The target was a 2'-5' RNA ligase superfamily protein.

Target sequence: MFTTAAPQIAQGTHQREEPPKAGGRWPLSVVLRPPQDCALAHALDALTTDAAALAGPGHWETGQLGSAHLTVRALEPRRDVIPPGDPTLTRYQSALHRATKASTWPVRFQVTGLTLTPGTVMACAKPLDPFLFSSRLTTELGPDAWYEPEPRDIWYLNLLHFTTDIAKPDELIDWVAARRHLAVGTTTIAVPELVRADHHAGPRPHMRLTPVRAL

Starting minibinder: MEALKEMMEILREYIRDVKDPEDKPTFEQMLEVLRIAEKNGESPGLIKKLLKPIEKYIRKYEEKQ

Here is the predicted structure of the unmutated complex.
Amino acid sequence: MFTTAAPQIAQGTHQREEPPKAGGRWPLSVVLRPPQDCALAHALDALTTDAAALAGPGHWETGQLGSAHLTVRALEPRRDVIPPGDPTLTRYQSALHRATKASTWPVRFQVTGLTLTPGTVMACAKPLDPFLFSSRLTTELGPDAWYEPEPRDIWYLNLLHFTTDIAKPDELIDWVAARRHLAVGTTTIAVPELVRADHHAGPRPHMRLTPVRAL
Amino acid sequence: MEALKEMMEILREYIRDVKDPEDKPTFEQMLEVLRIAEKNGESPGLIKKLLKPIEKYIRKYEEKQ
């Protein structure tokens, strides 16, 4: 992952994210969000700020407070509008409820270091205890798990999504390389969330995560 | 785009003929996903990524029958 991404970033051939649109990226998802007041959330925000300073303007600061998240699974490609009373959403919420009740909460995750992907600066994470919620959610979804048939077993939080040229590519690579094993901290998360993600183009562009509910 | 339309027609047939009520809503959602992708003129690469899990689901469904 790092060894593949670093040359691409150095050469400017890295992936560049485009704004999400219906039928595509930023699917409806189940996520775990570090509480905004916890030390890990602030540490990720600070790391995101430092990475963004090296990457230059225009990149999405997905690791900032309120945006940082672990994705448990995607459910379906993005829909711009989900109508009130959507029966598929109702089935997702019911499966989520049953899987949540069947699982132990809160859950604990440790961020164990940073890495690069062709399109992101990423914080690597692992559960500190057995984490069965992912597989239980897949089971409860049954046929509705079609979009990701296998439960995820690799955990991470994206800090930065590349959207354009990287201002200081060699410095960014070195900065991440020095932090490959940075013990950033732990987070305790009490509840999973069903969310949609929208692009927010404010002073710190990011994924704005909104819990999905009937209007 | 031709593969997208072929899959949409296949899904319409499954929706019409499905005998297990648990699978019908899933086929219907898949069709809606592809209909949106068609309406928006999504790239061939993205369409291929959408079709892959649908094809896998259909194979598993057929093995169950």

Every structure and binding outcome here came from prediction rather than measurement.

## Candidate 1

Binder aspartate 23, which grazed the target's Pro143, went to asparagine, and valine 33, which rested on target Pro77, to isoleucine. The predicted verdict was detrimental, so the starting design stayed. No reliable pose emerged to show which mutation was responsible.

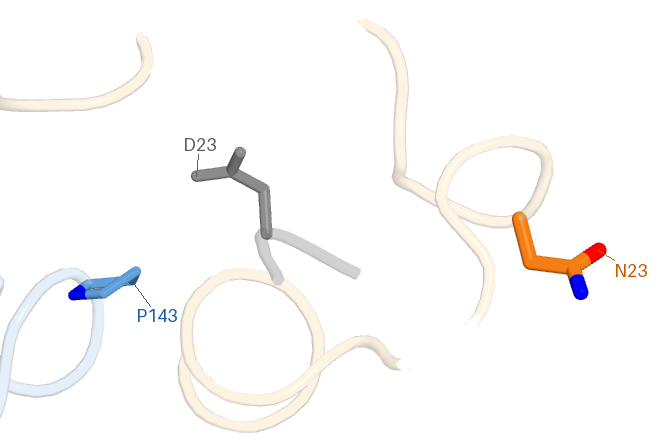
Aspartate 23 to asparagine, overlaid on the earlier pose near target Pro143, with the old side chain gray, the new one orange and the target blue. Throughout, dashed lines are the polar contacts of just the one model drawn; a bond that most other predictions lack is treated as absent in the text.

## Candidate 2

Asparagine 40 went to tryptophan and tyrosine 57 to leucine. The asparagine had hydrogen-bonded to the backbone of target Ala22, and the tyrosine had lain against target Pro143 and Trp146. Modelled binding was looser than for the best design so far. The binder could not be placed confidently, but losing either the bond or the ring at 57 may have hurt.

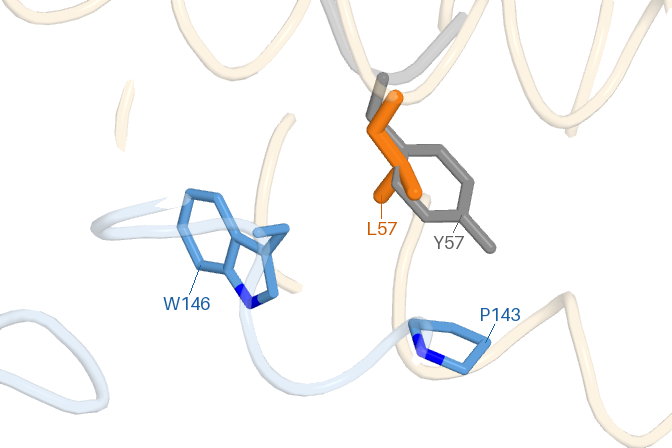
Tyrosine 57 to leucine beside target Pro143 and Trp146.

## Candidate 3

The mutations were aspartate 23 to leucine, proline 25 to tyrosine and isoleucine 54 to tryptophan. The first two positions had just reached target Pro143 and Arg91, respectively, while the isoleucine sat against target Trp146. The computed effect was unfavorable. Larger side chains might have crowded the interface, though there was no dependable pose to check.

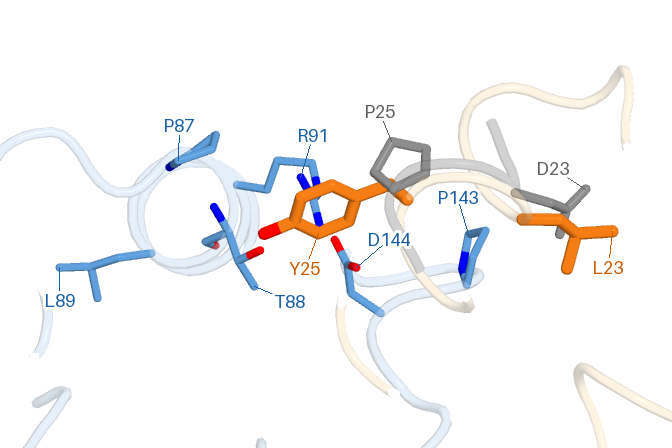
Proline 25 to tyrosine and aspartate 23 to leucine, overlaid on the earlier pose near target Arg91 and Pro143.

## Candidate 4

Threonine 26 went to alanine and valine 33 to histidine. The threonine had touched target Pro143 and Trp146 and hydrogen-bonded to Asp144; the valine had met target Pro77. The pair was predicted to be beneficial and was kept.

Binder Ala26 retained only Pro143, but His33 reached target Glu76, Pro77, Arg79 and Trp146. A polar ring plausibly suited this mix of charged and nonpolar groups, although neither mutation was tested alone.

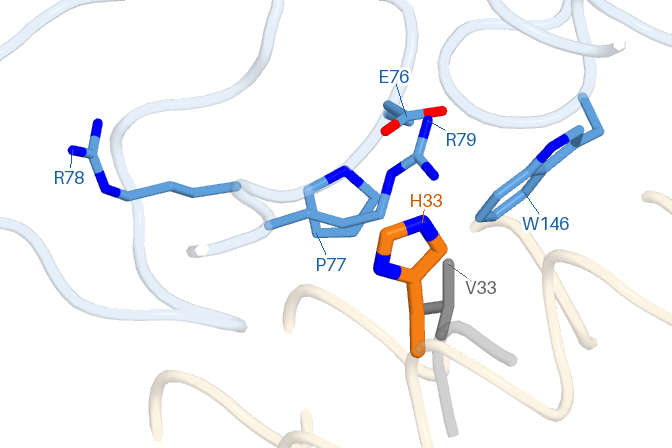
Valine 33 to histidine among target Glu76, Pro77, Arg79 and Trp146.

## Candidate 5

Glutamine 29, then resting against target Thr88, went to asparagine. Expected binding was tighter than for the best design so far, and the mutation was carried forward.

Binder Asn29 hydrogen-bonded to target Glu76, Tyr92 and Trp146. An amide can both donate and accept hydrogen bonds, and shortening the side chain by one carbon probably aligned it better with these partners. Binder Glu22 also gained contact with target Pro143.

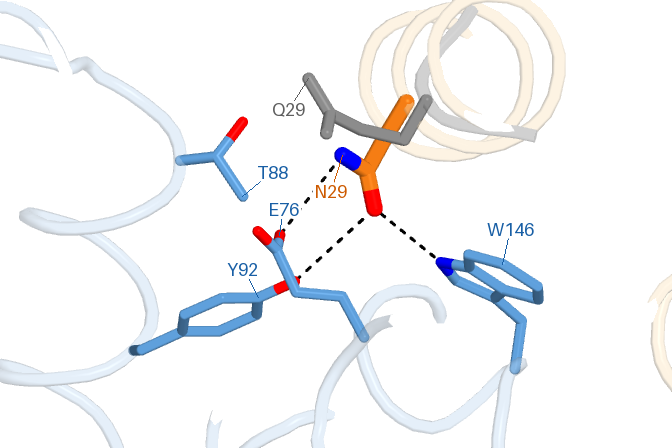
Glutamine 29 to asparagine among target Glu76, Thr88, Tyr92 and Trp146.

## Candidate 6

Methionine 30, which leaned on target Trp146, went to leucine, and lysine 60, salt-bridged to target Glu150, to histidine. The predicted effect was strongly unfavorable, with no trustworthy pose. Branched leucine may have fitted the indole less well than flexible methionine, or the mostly neutral histidine may have forfeited the charge pair.

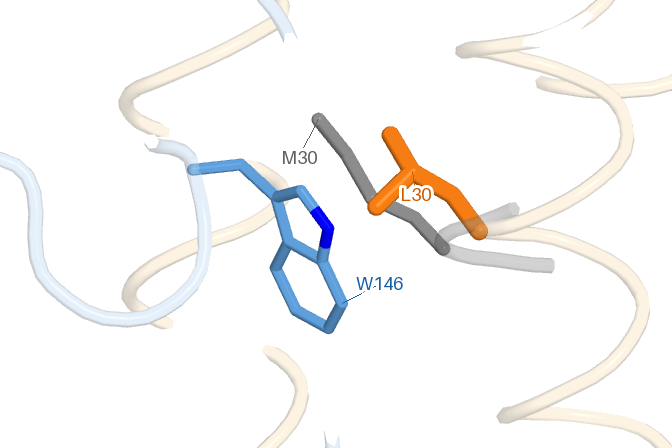
Methionine 30 to leucine beside target Trp146.

## Candidate 7

Isoleucine 36, nestled against target Ala22 and Arg79, went to glutamine. The computed verdict was severely detrimental. Binder Gln36 only brushed target Ala22, and binder Asn29 lost its hydrogen bond to target Glu76. In this background, glutamine apparently gave up packing without finding a polar partner.

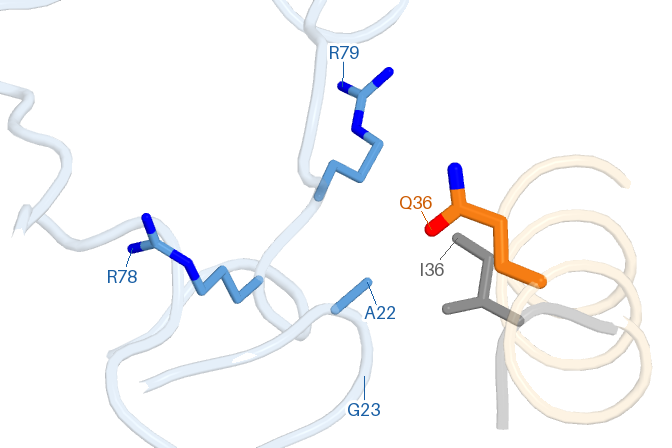
Isoleucine 36 to glutamine near target Ala22 and Arg79.

## Candidate 8

This candidate changed methionine 30 to arginine, glutamate 42 to aspartate and tyrosine 57 to histidine. On the target, the methionine had touched Trp146, the glutamate had paired with Lys21, and the tyrosine had covered Pro143 and Trp146. Predicted binding was far looser than for the best design so far.

Binder Arg30 kept the Trp146 contact, salt-bridged to target Asp144 and hydrogen-bonded to the Pro143 backbone. However, the pose shifted, binder Asp42 and His57 scarcely reached the target, and Asn29 lost its bond to target Tyr92. The new polar contacts seemingly could not repay those losses.

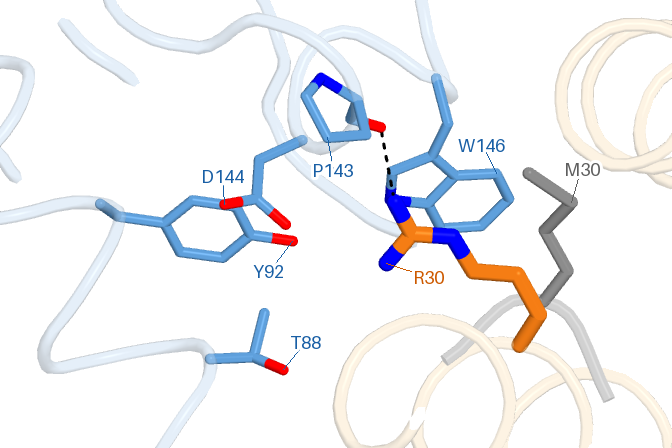
Methionine 30 to arginine near target Pro143, Asp144 and Trp146.

## Candidate 9

Alanine 26, which touched target Pro143, went to valine. The modelled effect on binding was essentially null, and alanine stayed. Valine added contacts with target Asp144 and Trp146 while binder Glu22 lost Pro143, perhaps an even trade.

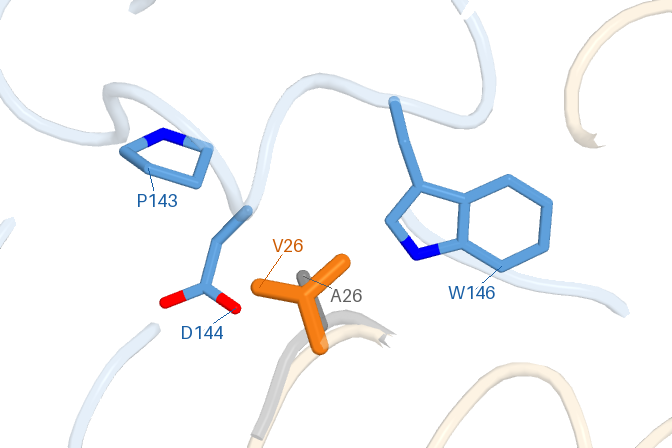
Alanine 26 to valine beside target Pro143, Asp144 and Trp146.

## Candidate 10

Isoleucine 36 to glutamine was paired with tyrosine 57 to phenylalanine. The isoleucine had contacted target Ala22 and Arg79, and the tyrosine target Pro143 and Trp146. The pair was predicted to be inconsequential and was not kept.

Binder Gln36 had no stable partner, while Phe57 preserved the ring's contacts. Since the glutamine alone had fared much worse, removing the hydroxyl at 57 appeared to compensate, possibly by letting neighboring residues settle differently.

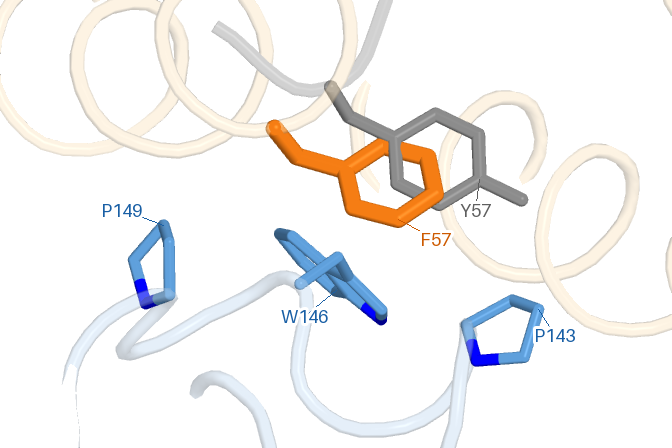
Tyrosine 57 to phenylalanine near target Pro143, Trp146 and Pro149.

## Candidate 11

Lysine 64, which had no lasting target contact, went to serine. Computed binding was much looser than for the best design so far. Serine made no steady contact either, and although binder Glu22 slipped off target Pro143, the contacts did not explain so large a drop.

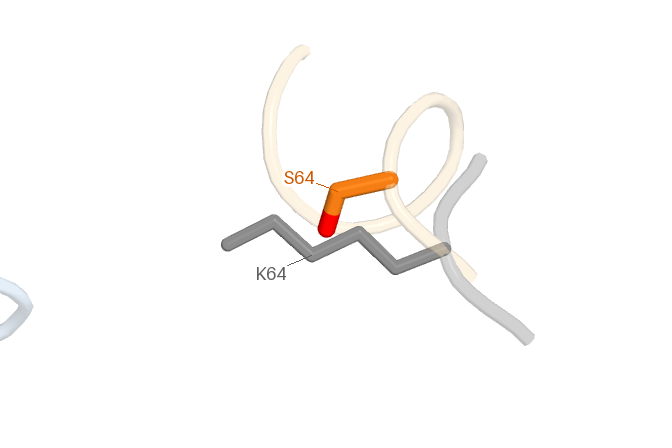
Lysine 64 to serine, with no target residue close enough to draw.

## Candidate 12

Proline 25 to glycine joined isoleucine 36 to glutamine and tyrosine 57 to phenylalanine. On the target, the proline had pressed against Arg91, the isoleucine against Ala22 and Arg79, and the tyrosine against Pro143 and Trp146. The predicted effect was strongly favorable, and all three were adopted.

The backbone of binder Gly25 hydrogen-bonded to target Arg91. Gln36 now lay against target Ala22 and Arg79 and bonded to the Arg78 backbone, while Phe57 kept the ring's contacts. Binder Asn29, Asn40 and Glu42 lost their respective links to target Tyr92, Ala22 and Lys21.

Only the glycine distinguished this from candidate 10, so it made the difference in this background. Replacing rigid proline may have let the binder's second helix seat differently, bringing Gln36 within reach.

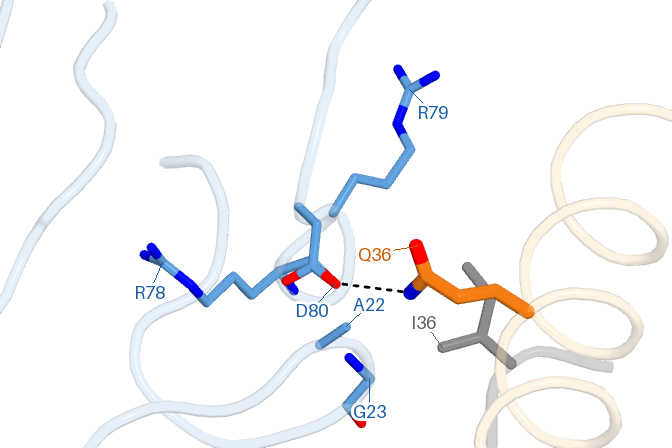
Isoleucine 36 to glutamine among target Ala22, Arg78, Arg79 and Asp80.

## Candidate 13

Histidine 33 went to leucine. Its ring had hydrogen-bonded to target Glu76 and touched Glu76, Pro77 and Arg79. The modelled verdict was detrimental. Leucine kept that packing and added target Trp146 but could not form the hydrogen bond, suggesting that this site rewarded polarity as well as bulk.

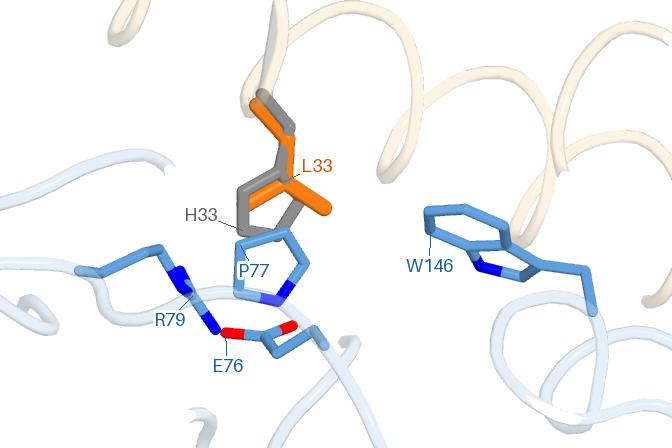
Histidine 33 to leucine among target Glu76, Pro77, Arg79 and Trp146.

## Candidate 14

Glycine 25 went to lysine, glutamine 36 to threonine and lysine 56 to tyrosine. The old residues had, respectively, bonded to target Arg91, bonded to the target's Arg78 backbone and touched target Pro149. Expected binding was far looser than for the best design so far. No convincing pose was found, so repulsion between binder Lys25 and target Arg91, or threonine's shorter reach, remained guesses.

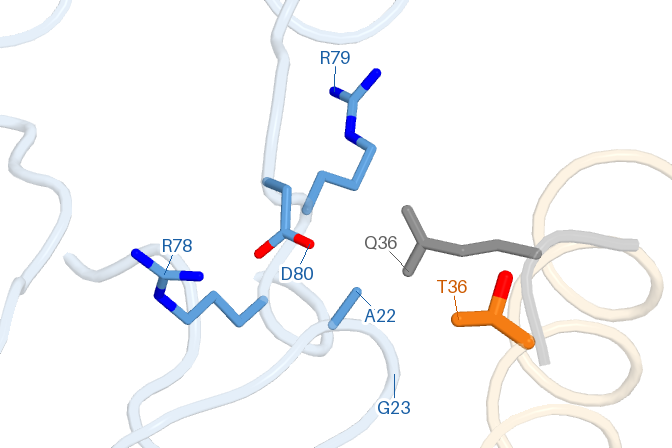
Glutamine 36 to threonine near target Ala22, Arg78 and Arg79.

## Candidate 15

Isoleucine 54, seated against target Trp146, went to lysine. The computed effect was highly unfavorable, and the binder's placement became uncertain. The likely cost was putting a charge into the nonpolar cluster around that tryptophan.

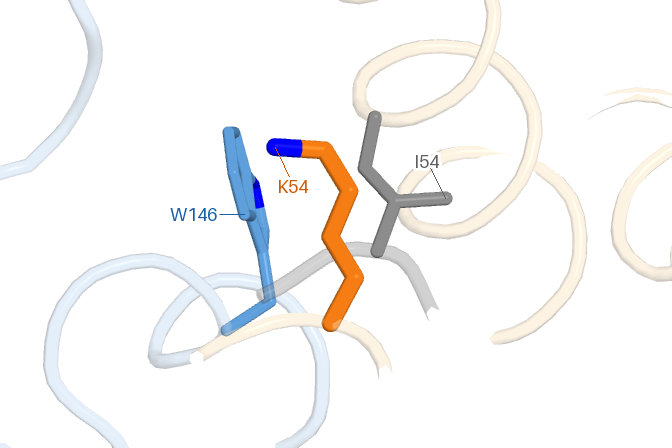
Isoleucine 54 to lysine beside target Trp146.

## Candidate 16

Binder glutamate 22 went to alanine, leucine 46 to tyrosine and lysine 56 to arginine. On the target, the glutamate had touched Pro143, the leucine had skimmed Gly23 and Gly24, and the lysine had rested on Pro149. The predicted verdict was beneficial, and all three were kept.

Binder Ala22 still met Pro143, Tyr46 lay against target Arg25, and Arg56 added a hydrogen bond to the target's Tyr147 backbone while keeping Pro149. Binder Asn29 and Glu42 regained target Tyr92 and Lys21, respectively. Aromatic rings pair well with arginine, and arginine offers more hydrogen-bond donors than lysine, so either change could have helped, but none was isolated.

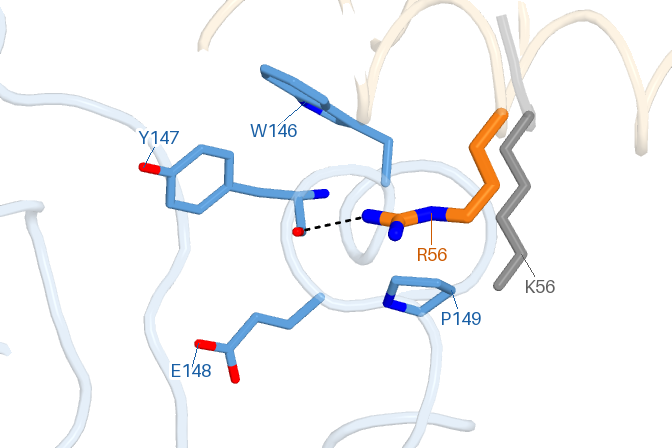
Lysine 56 to arginine near target Tyr147 and Pro149.

## The overall best design

Candidate 16 was the best overall, with far better predicted binding than the start.

Final sequence: MEALKEMMEILREYIRDVKDPADKGAFENMLEHLRQAEKNGESPGYIKKLLKPIERFIRKYEEKQ

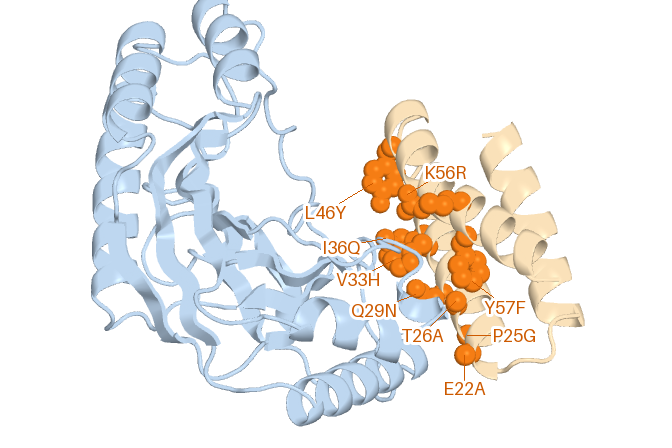
The final complex, with the target pale blue, the binder pale orange and side chains that differ from the start as orange spheres.

The predictions favored a nonpolar cradle for target Trp146, built from binder Met30, Pro53, Ile54 and Phe57. Beside it, they favored a short amide at 29 and a polar ring at 33, both hydrogen-bonding to target Glu76. Glycine suited position 25 opposite target Arg91, and alanine or valine served at 26. Glutamine at 36 belonged to an improved design only alongside both Gly25 and Phe57. At the edges, the preferred design set Glu42 and Tyr46 against the target's basic Lys21–Arg25 loop, and Arg56 against the backbone of target Tyr147.

The predictions disfavored lysine at 54, leucine at 33, glutamine at 36 on its own and, for unclear reasons, serine at 64. Candidates that replaced Met30 or put leucine or histidine at 57 also fared worse, though always with other mutations present.